Side-chain swaps in a minibinder against a YigZ family protein

The binder covers an exposed strand edge on a YigZ family protein from Clostridiales bacterium, along with the loops at either end of that strand and parts of nearby helices. All structures here are predicted, and every outcome is computed from them rather than measured.

Target sequence (possibly one domain of the protein): MEFAKTNEIVEKKSKFLGFLLECEDEETIKKALECLKKEHKKANHICWAGRMKSPFFEKAVDDGEPSGTAGRPILGVMQKKDKQNACIFVVRYFGGIKLGAGGLVRAYAKVAADLLQ

Starting binder, 80 residues: QNIEIIVNLEEMEEVLRELLEEERRGKGPPSLYILDVEADDGSTEYLKSNSLRIFKRLLKELRAKGKTYTFIFTRIPLSQ

Predicted starting complex, target first:
């Protein structure tokens, strides 16, 4: 699986690995997600958002994070930057220190924003 | 006017079936649809699209997982 860009941030000992996929269909998203699940079996969460132009859809997945704290922040950044035909995945390894809802929102948004610089 | 409902999986499948039939008959306004999904394990996801087929695929995937779901479904008619 080839990603257009990857990054990493660390917040309160949690590691957030970002993956930018440029794609035009759901099937490519599914394949990328399965690839990431296999490569990151010990990750606590693999959250993501995607925006497609034709047919239009926007999707956000929190994957066990508190509701609205992961996928939606990623989607929000993609919307602000007008990034379409793309998906951003963020793989998180919990570092033992809780970030709280606000900290999670900021971390997921930062990973996404840095990917779209 | 936006129309918002809270439904379980069986109810959501029925709503989607009715909307697909409406579309097939050329009835009803073009619309944007939003689905918020919460599973019984607390996991959540969000889908926004004007394509009812994308929602049909999502519901099929969710049914295969066998969890109990609560959906918030919103229809937003597109303005003229």
């Amino acid at each position: 699986m080839e990603f257009a860009k990857t990054n990493e941030i660390v917040e309160k000992k949690s590691k957030f690995l970002g993956f930018l996929l440029e794609c035009e269909d759901e099937e490519t998203i599914k394949k990328a997600l399965e690839c990431l699940k296999k490569e990151h079996k010990k990750a606590n969460h693999i959250c993501w958002a995607g925006r497609m132009k034709s047919p239009f859809f926007e999707k956000a997945v929190d994957d066990g994070e508190p509701s609205g704290t992961a996928g939606r922040p990623i989607l929000g950044v993609m919307q602000k930057k007008d990034k379409q035909n793309a998906c951003i995945f963020v793989v998180r390894y919990f570092g033992g220190i809780k970030l709280g809802a606000g900290g999670l929102v900021r971390a997921y948004a930062k990973v996404a924003a840095d990917l779209l610089q | 006017q936006n129309i918002e409902i809270i439904v379980n999986l069986e109810e959501m499948e029925e709503v989607l079936r009715e909307l697909l039939e409406e579309e097939r008959r050329g009835k009803g306004p073009p619309s944007l649809y939003i689905l918020d999904v919460e599973a019984d394990d607390g996991s959540t996801e969000y889908l926004k699209s004007n394509s009812l087929r994308i929602f049909k695929r999502l519901l099929k995937e969710l049914r295969a997982k066998g969890k109990t779901y609560t959906f918030i479904f919103t229809r937003i008619p597109l303005s003229q």

Binder strand 3 pairs with the target's edge through backbone hydrogen bonds from T44, Y46 and K48 to target D62, A60 and E58. Binder helix 2 lies alongside, reaching target P55, F57, E26 and K30. Each trial applies several swaps to the template, the best design so far. Swaps always refer to the binder, and target residues are marked as such.

Trial 1. Y46F+K48R+I54V alters the residues packing on target A60, R72 and L75 (Y46), F56 and E58 (K48), and P55 and F57 (I54). Predicted stability is about unchanged, and the template stays. F46 and V54 keep their contacts, suggesting that the tyrosine hydroxyl and the extra isoleucine carbon matter little. R48 trades target F56 packing for a salt bridge with target E58.

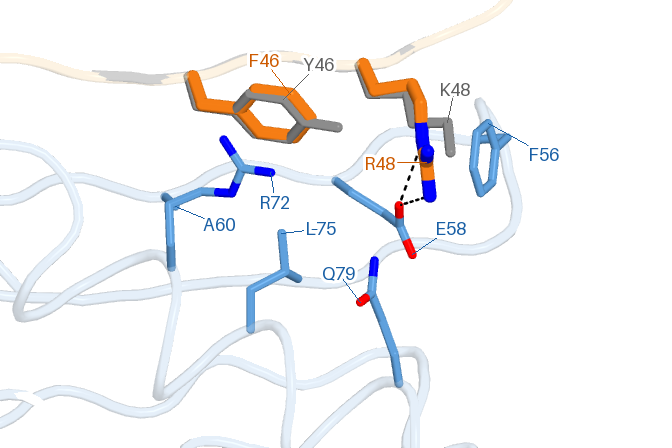
Y46F+K48R near target F56, E58, A60, R72 and L75, with old side chains gray, new ones orange and target residues blue. Only one of the repeated predictions is pictured each time, with dashes for its possible hydrogen bonds; a bond that most other predictions lack is treated as absent in the text.

Trial 2. E45Q+K48E+S49R changes three strand residues: E45 forms a salt bridge with target K59, K48 lies on target E58, and S49 hydrogen-bonds to the backbone of target F56. The set is predicted to destabilize the complex severely, leaving no reliable pose. Lost charge pairing, repulsion from target E58 and crowding at position 49 are all plausible causes.

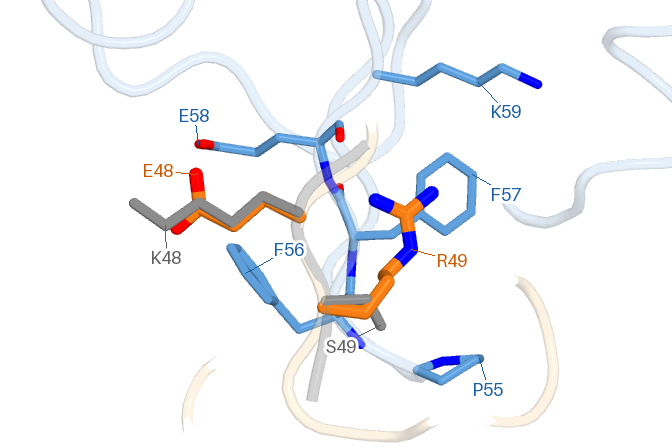
K48E+S49R laid onto the template's pose, beside target F56, F57 and E58.

Trial 3. E45M+S49V+I54L replaces the partner of target K59 and two residues packing on target F57. The result is computed to be strongly unfavorable. M45 and V49 still pack, but without the salt bridge or hydrogen bond, and L54 retains only target P55. Nonpolar contact apparently cannot replace those polar bonds.

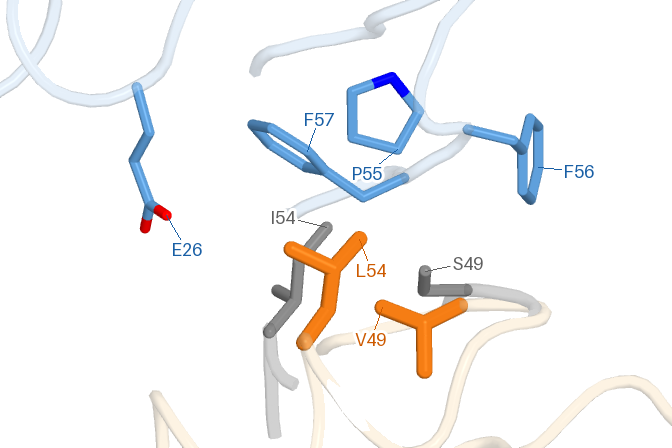
I54L+S49V with target P55, F56 and F57.

Trial 4. E45Q+S49K+N50Q+I54V involves the contacts with target K59 (E45), F56 (S49), and P55 and F57 (I54), plus loop residue N50, which grazes target F56. A large destabilization is predicted, and the binder finds no dependable placement. Since I54V was tolerated in trial 1, suspicion falls mainly on positions 45 and 49, both altered in trials 2 and 3.

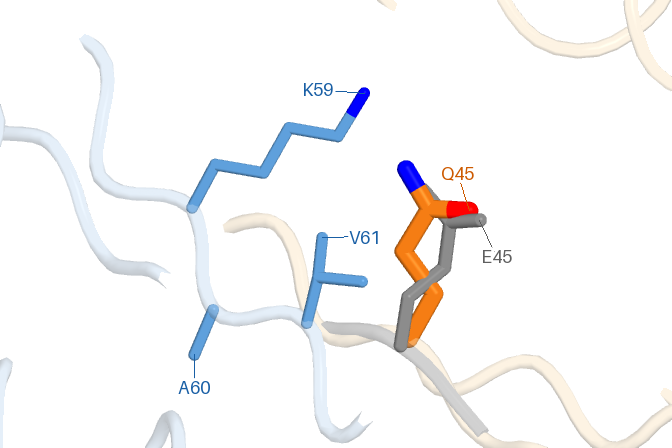
E45Q laid onto the template's pose, near target K59, A60 and V61.

Trial 5. I5V+K48R+N50P+S79N changes K48, on target F56 and E58, and N50, brushing target F56; I5 and S79 have no steady target contact. The combination is computed to be unfavorable. R48 forms a salt bridge with target E58, and P50 packs on target F56, which binder L32 leaves. Proline may constrain the loop awkwardly, but the contacts do not settle this.

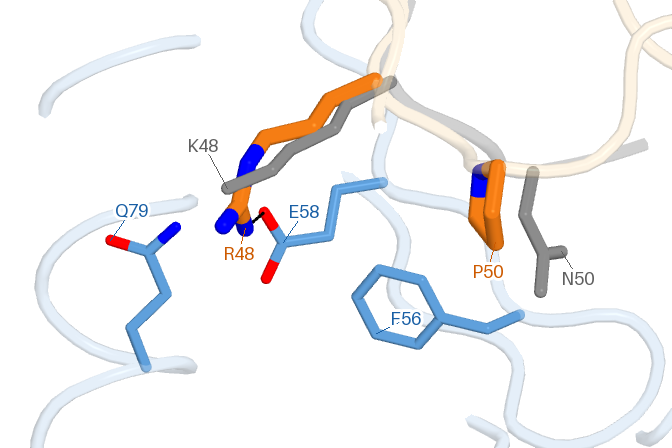
K48R+N50P beside target F56 and E58.

Trial 6. In T44S+S51D+S79N, T44 hydrogen-bonds to target D62 and packs on target S67, S51 skims target P55, and S79 has no steady partner. These swaps are predicted to stabilize the complex, and all three enter the template. S44 adds a hydrogen bond to target S67, while D51 and N79 gain nothing evident. That bond may help, although no variant isolates it.

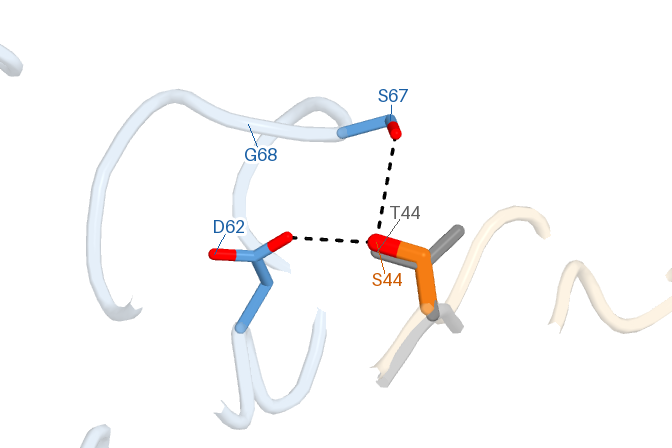
T44S with target D62, S67 and G68.

Trial 7. S44G+L47M+S49E+E61G alters hydrogen bonding to target D62 and S67 (S44) and F56 (S49), packing on target F57 and K59 (L47), and a salt bridge with target K30 (E61). The computed effect is highly unfavorable, with no credible pose. Both serine hydroxyls are gone, and glycine's flexibility may also loosen the strand and helix.

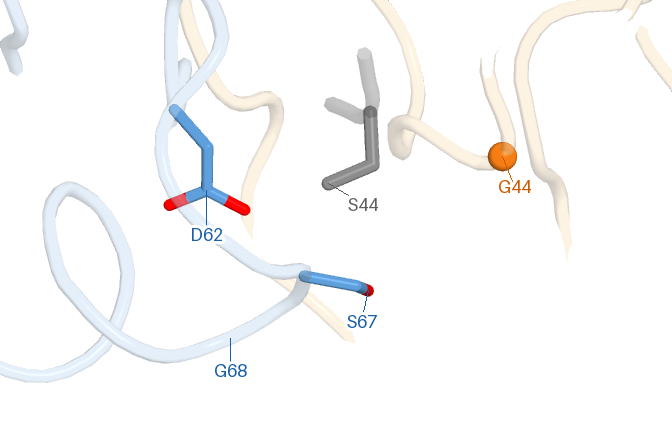
S44G laid onto the template's pose, near target D62, S67 and G68.

Trial 8. N8T+S44T+N50P+L58F changes S44, bonded to target D62 and S67, and N50 and L58, which graze target F56 and K59 respectively; N8 has no steady target contact. The set is predicted to destabilize the complex. T44 loses the bond to target S67, while F58 packs on target K59. As in trial 5, P50 meets target F56 and binder L32 leaves it, making proline a recurring suspect.

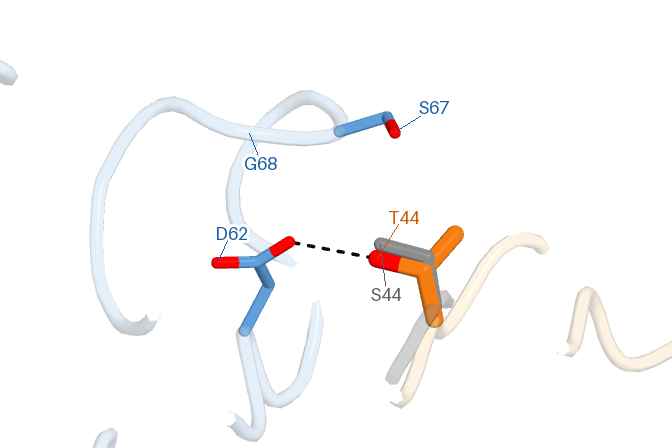
S44T beside target D62, S67 and G68.

Trial 9. S43Y+E45V+L47Y+R57H replaces S43, barely reaching target G64, L47, on target F57 and K59, and the salt-bridge partners of target K59 (E45) and E26 (R57). The outcome is computed to be very unfavorable. Y47 gains a hydrogen bond to target E26, but both salt bridges disappear and binder S44 leaves target S67. The losses probably outweigh the new bond.

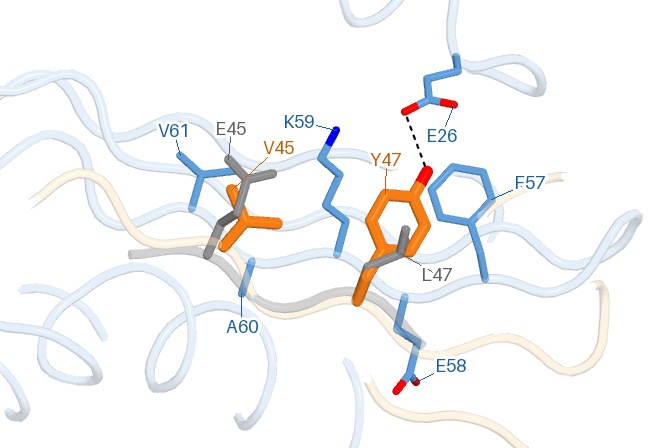
L47Y+E45V among target E26, F57, K59 and V61.

Trial 10. S44T+K48R+I54V revisits the contacts with target D62 and S67 (S44), F56 and E58 (K48), and F57 (I54). The change is computed to be roughly neutral and is not kept. R48 gains its salt bridge, and V54 also reaches target P55. Losses may offset this: T44 leaves target S67, and binder L32 and D36 lose their contacts with target F56 and R72.

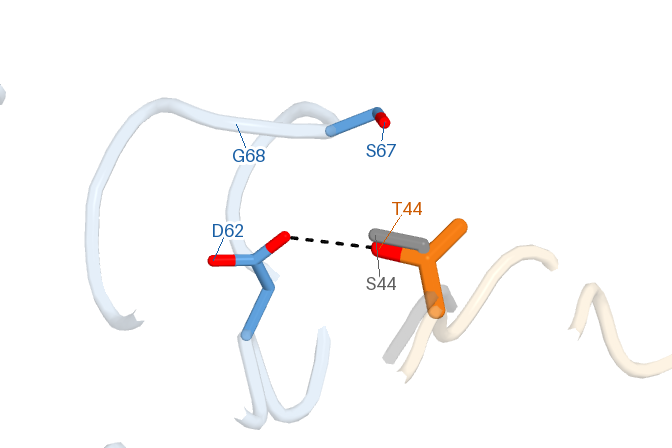
S44T near target D62, S67 and G68.

Trial 11. S43D+E45Q+Y46F+R57S alters S43, near target G64, Y46, on target A60, R72 and L75, and the residues paired with target K59 (E45) and E26 (R57). The swaps are predicted to destabilize the complex greatly, and no trustworthy pose emerges. Likely causes are the removal of the same two charges as in trial 9 and a new acid near target D62 and D63.

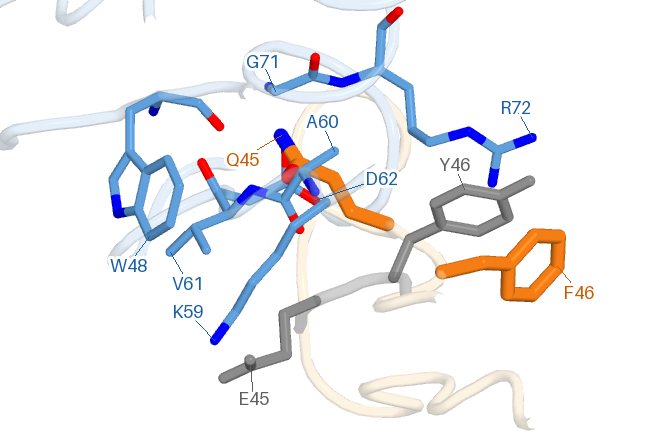
Y46F+E45Q laid onto the template's pose, with target K59, A60, V61 and R72.

Trial 12. S43K+K48R+I54V+L58F changes two residues that graze target G64 (S43) and K59 (L58), along with K48, on target F56 and E58, and I54, on target F57. The combination is computed to be favorable and becomes the template. K43 and R48 form salt bridges with target D63 and E58, V54 packs on target P55 and F57, and F58 packs on target K59. Sets containing K48R+I54V were neutral in trials 1 and 10, pointing to K43, F58 or both.

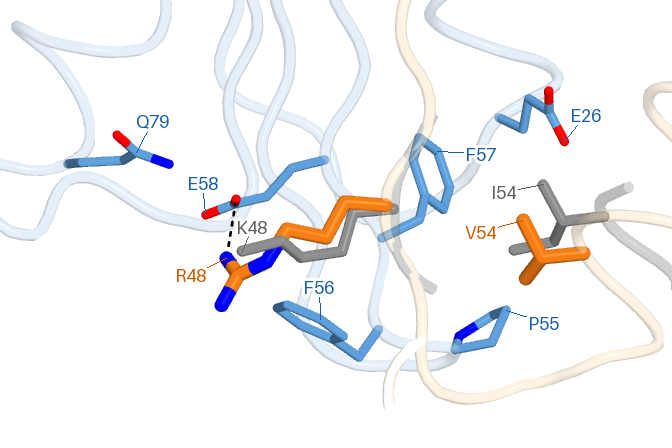
K48R+I54V with target P55, F56, F57 and E58.

Trial 13. S44R+S49I+N50W enlarges the serines bonded to target D62 and S67 (S44) and F56 (S49), and the asparagine skimming target F56. A marked destabilization of the complex is predicted. W50 packs on target F56, F57 and E58, but R44 and I49 hardly make contact, and even the backbone bond to target D62 is lost. The added bulk seems to disturb both ends of the paired strand.

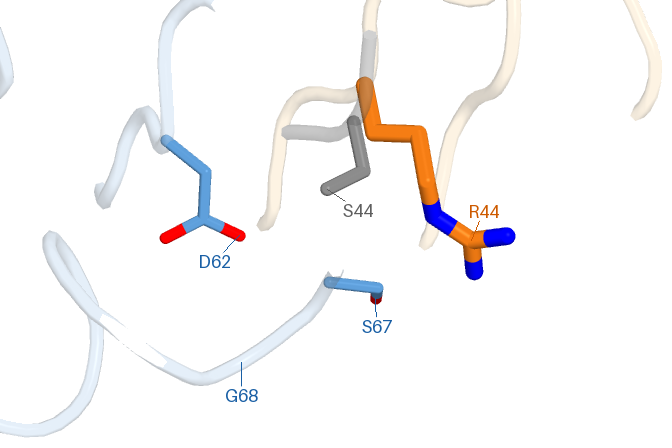
S44R beside target D62, S67 and G68.

Trial 14. Q1D+K43H+Y46F+F71I alters K43, paired with target D63, and Y46, on target A60, R72 and L75; Q1 and F71 have no steady target contact. This set is computed to be unfavorable. F46 keeps its contacts, but H43 loses the salt bridge and binder S44 loses its bond to target S67. Histidine, shorter and mostly uncharged, is probably a poor substitute for lysine here.

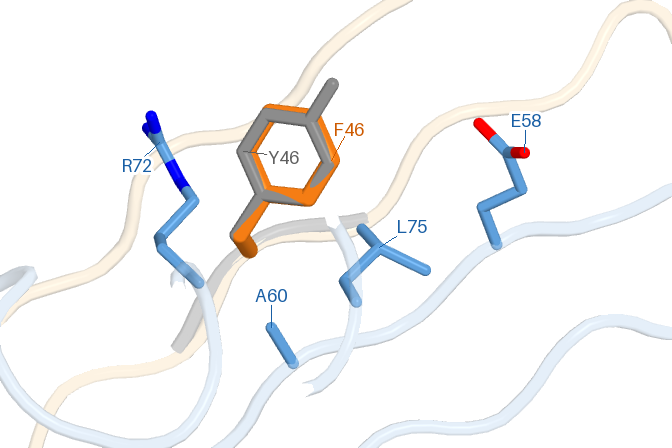
Y46F with target A60, R72 and L75.

Trial 15. S44T+Y46I+S49H+E61S changes the partners of target D62 and S67 (S44), A60, R72 and L75 (Y46), F56 (S49) and K30 (E61). The swaps are predicted to destabilize the complex sharply, and the pose becomes uncertain. The result fits the other replacements of S49, though losing the ring at 46 or the charge at 61 could contribute.

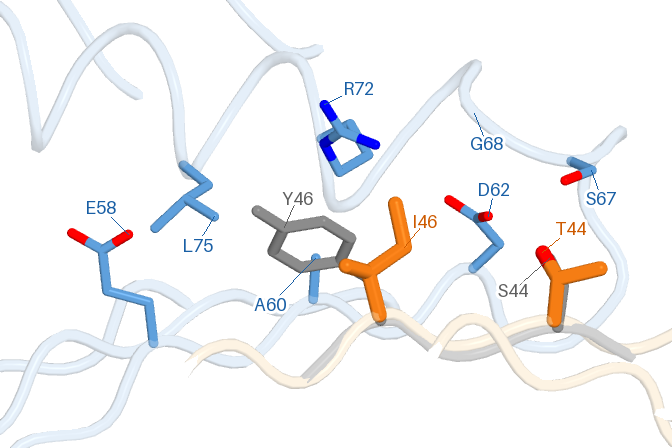
S44T+Y46I laid onto the template's pose, near target A60, D62, S67, R72 and L75.

Trial 16. K43T+R53K+V54I+F58L replaces the residues touching target D63 (K43), P55 and F57 (V54), and K59 (F58); R53 has no steady partner. The computed effect is unfavorable. I54 packs as valine did, but T43 forms no salt bridge and L58 scarcely reaches target K59. This supports a role for K43 or F58 without separating them.

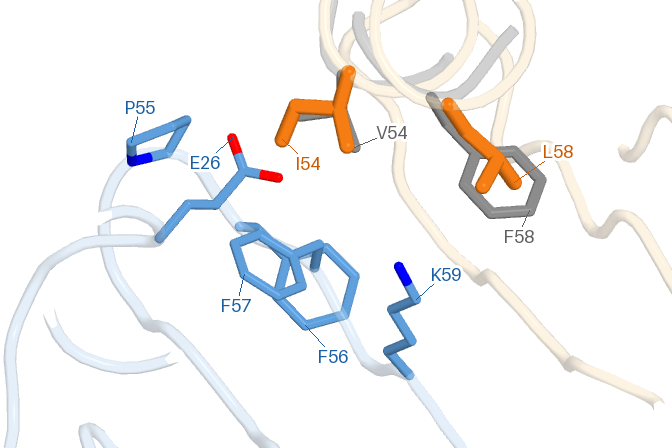
V54I+F58L beside target P55, F57 and K59.

Trial 17. D36N+S44T+Y46F alters D36, now only brushing target R72, S44, bonded to target D62 and S67, and Y46, on target A60, R72 and L75. Predicted stability hardly moves, and the template stays. N36 and F46 match their predecessors' contacts, while T44 loses only the hydrogen bond to target S67, which therefore appears dispensable.

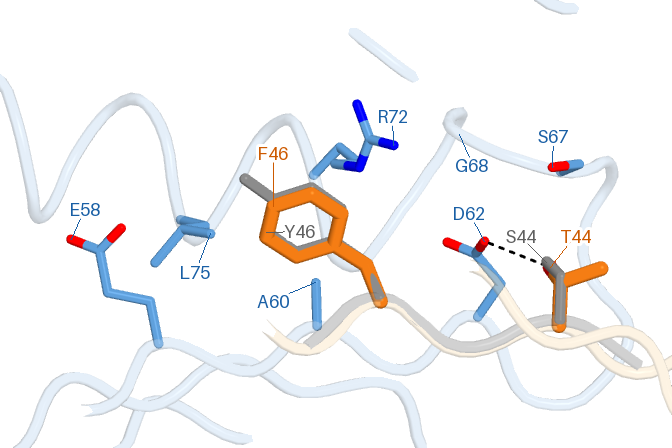
S44T+Y46F with target A60, D62, S67, R72 and L75.

Trial 18. I6T+S44T+Y46F combines the same two strand swaps, at the contacts with target D62, S67, A60, R72 and L75, with a change at I6, which has no steady target contact. The set is computed to be about neutral and is not adopted. T44 and F46 behave as in trial 17, suggesting again that a small hydroxyl side chain and an aromatic ring suffice.

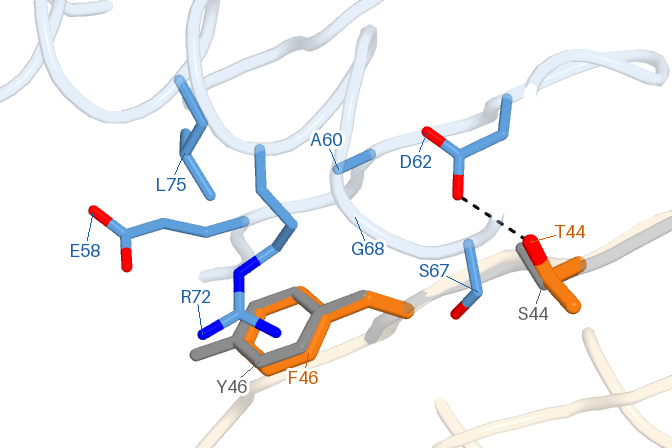
Y46F+S44T near target A60, D62, S67, R72 and L75.

The best design is the template from trial 12, carrying S43K+T44S+K48R+S51D+I54V+L58F+S79N. Its modelled interface is confident, and it is predicted to form a much more stable complex than the starting binder.

Final sequence: QNIEIIVNLEEMEEVLRELLEEERRGKGPPSLYILDVEADDGKSEYLRSNDLRVFKRFLKELRAKGKTYTFIFTRIPLNQ

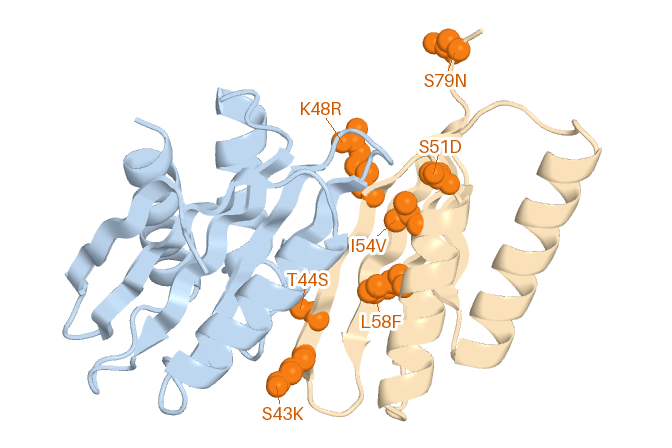
The final complex, with the target pale blue, the binder pale orange and side chains that differ from the start as orange spheres.

Against this target, the predictions favor a binder strand paired with target E58, A60 and D62, with side chains matched to the charges along that edge. They favor lysine at 43 for target D63, glutamate at 45 for target K59, and arginine or lysine at 48 for target E58. Position 44 suits serine or threonine, 46 tyrosine or phenylalanine, and 47 leucine against target F57 and K59. Serine at 49 appears to supply a close-fitting hydrogen bond to the backbone of target F56. On helix 2, the preferred pattern is valine or isoleucine at 54, phenylalanine at 58, and R57 and E61 facing target E26 and K30.

The predictions most consistently disfavor replacing E45 or S49, since every such variant is computed to be strongly unfavorable. They also argue against losing the charges at 43, 57 or 61, glycine or arginine at 44, proline at 50, and extra packing gained at the expense of polar bonds. Because swaps always came in groups, each of these preferences remains an inference.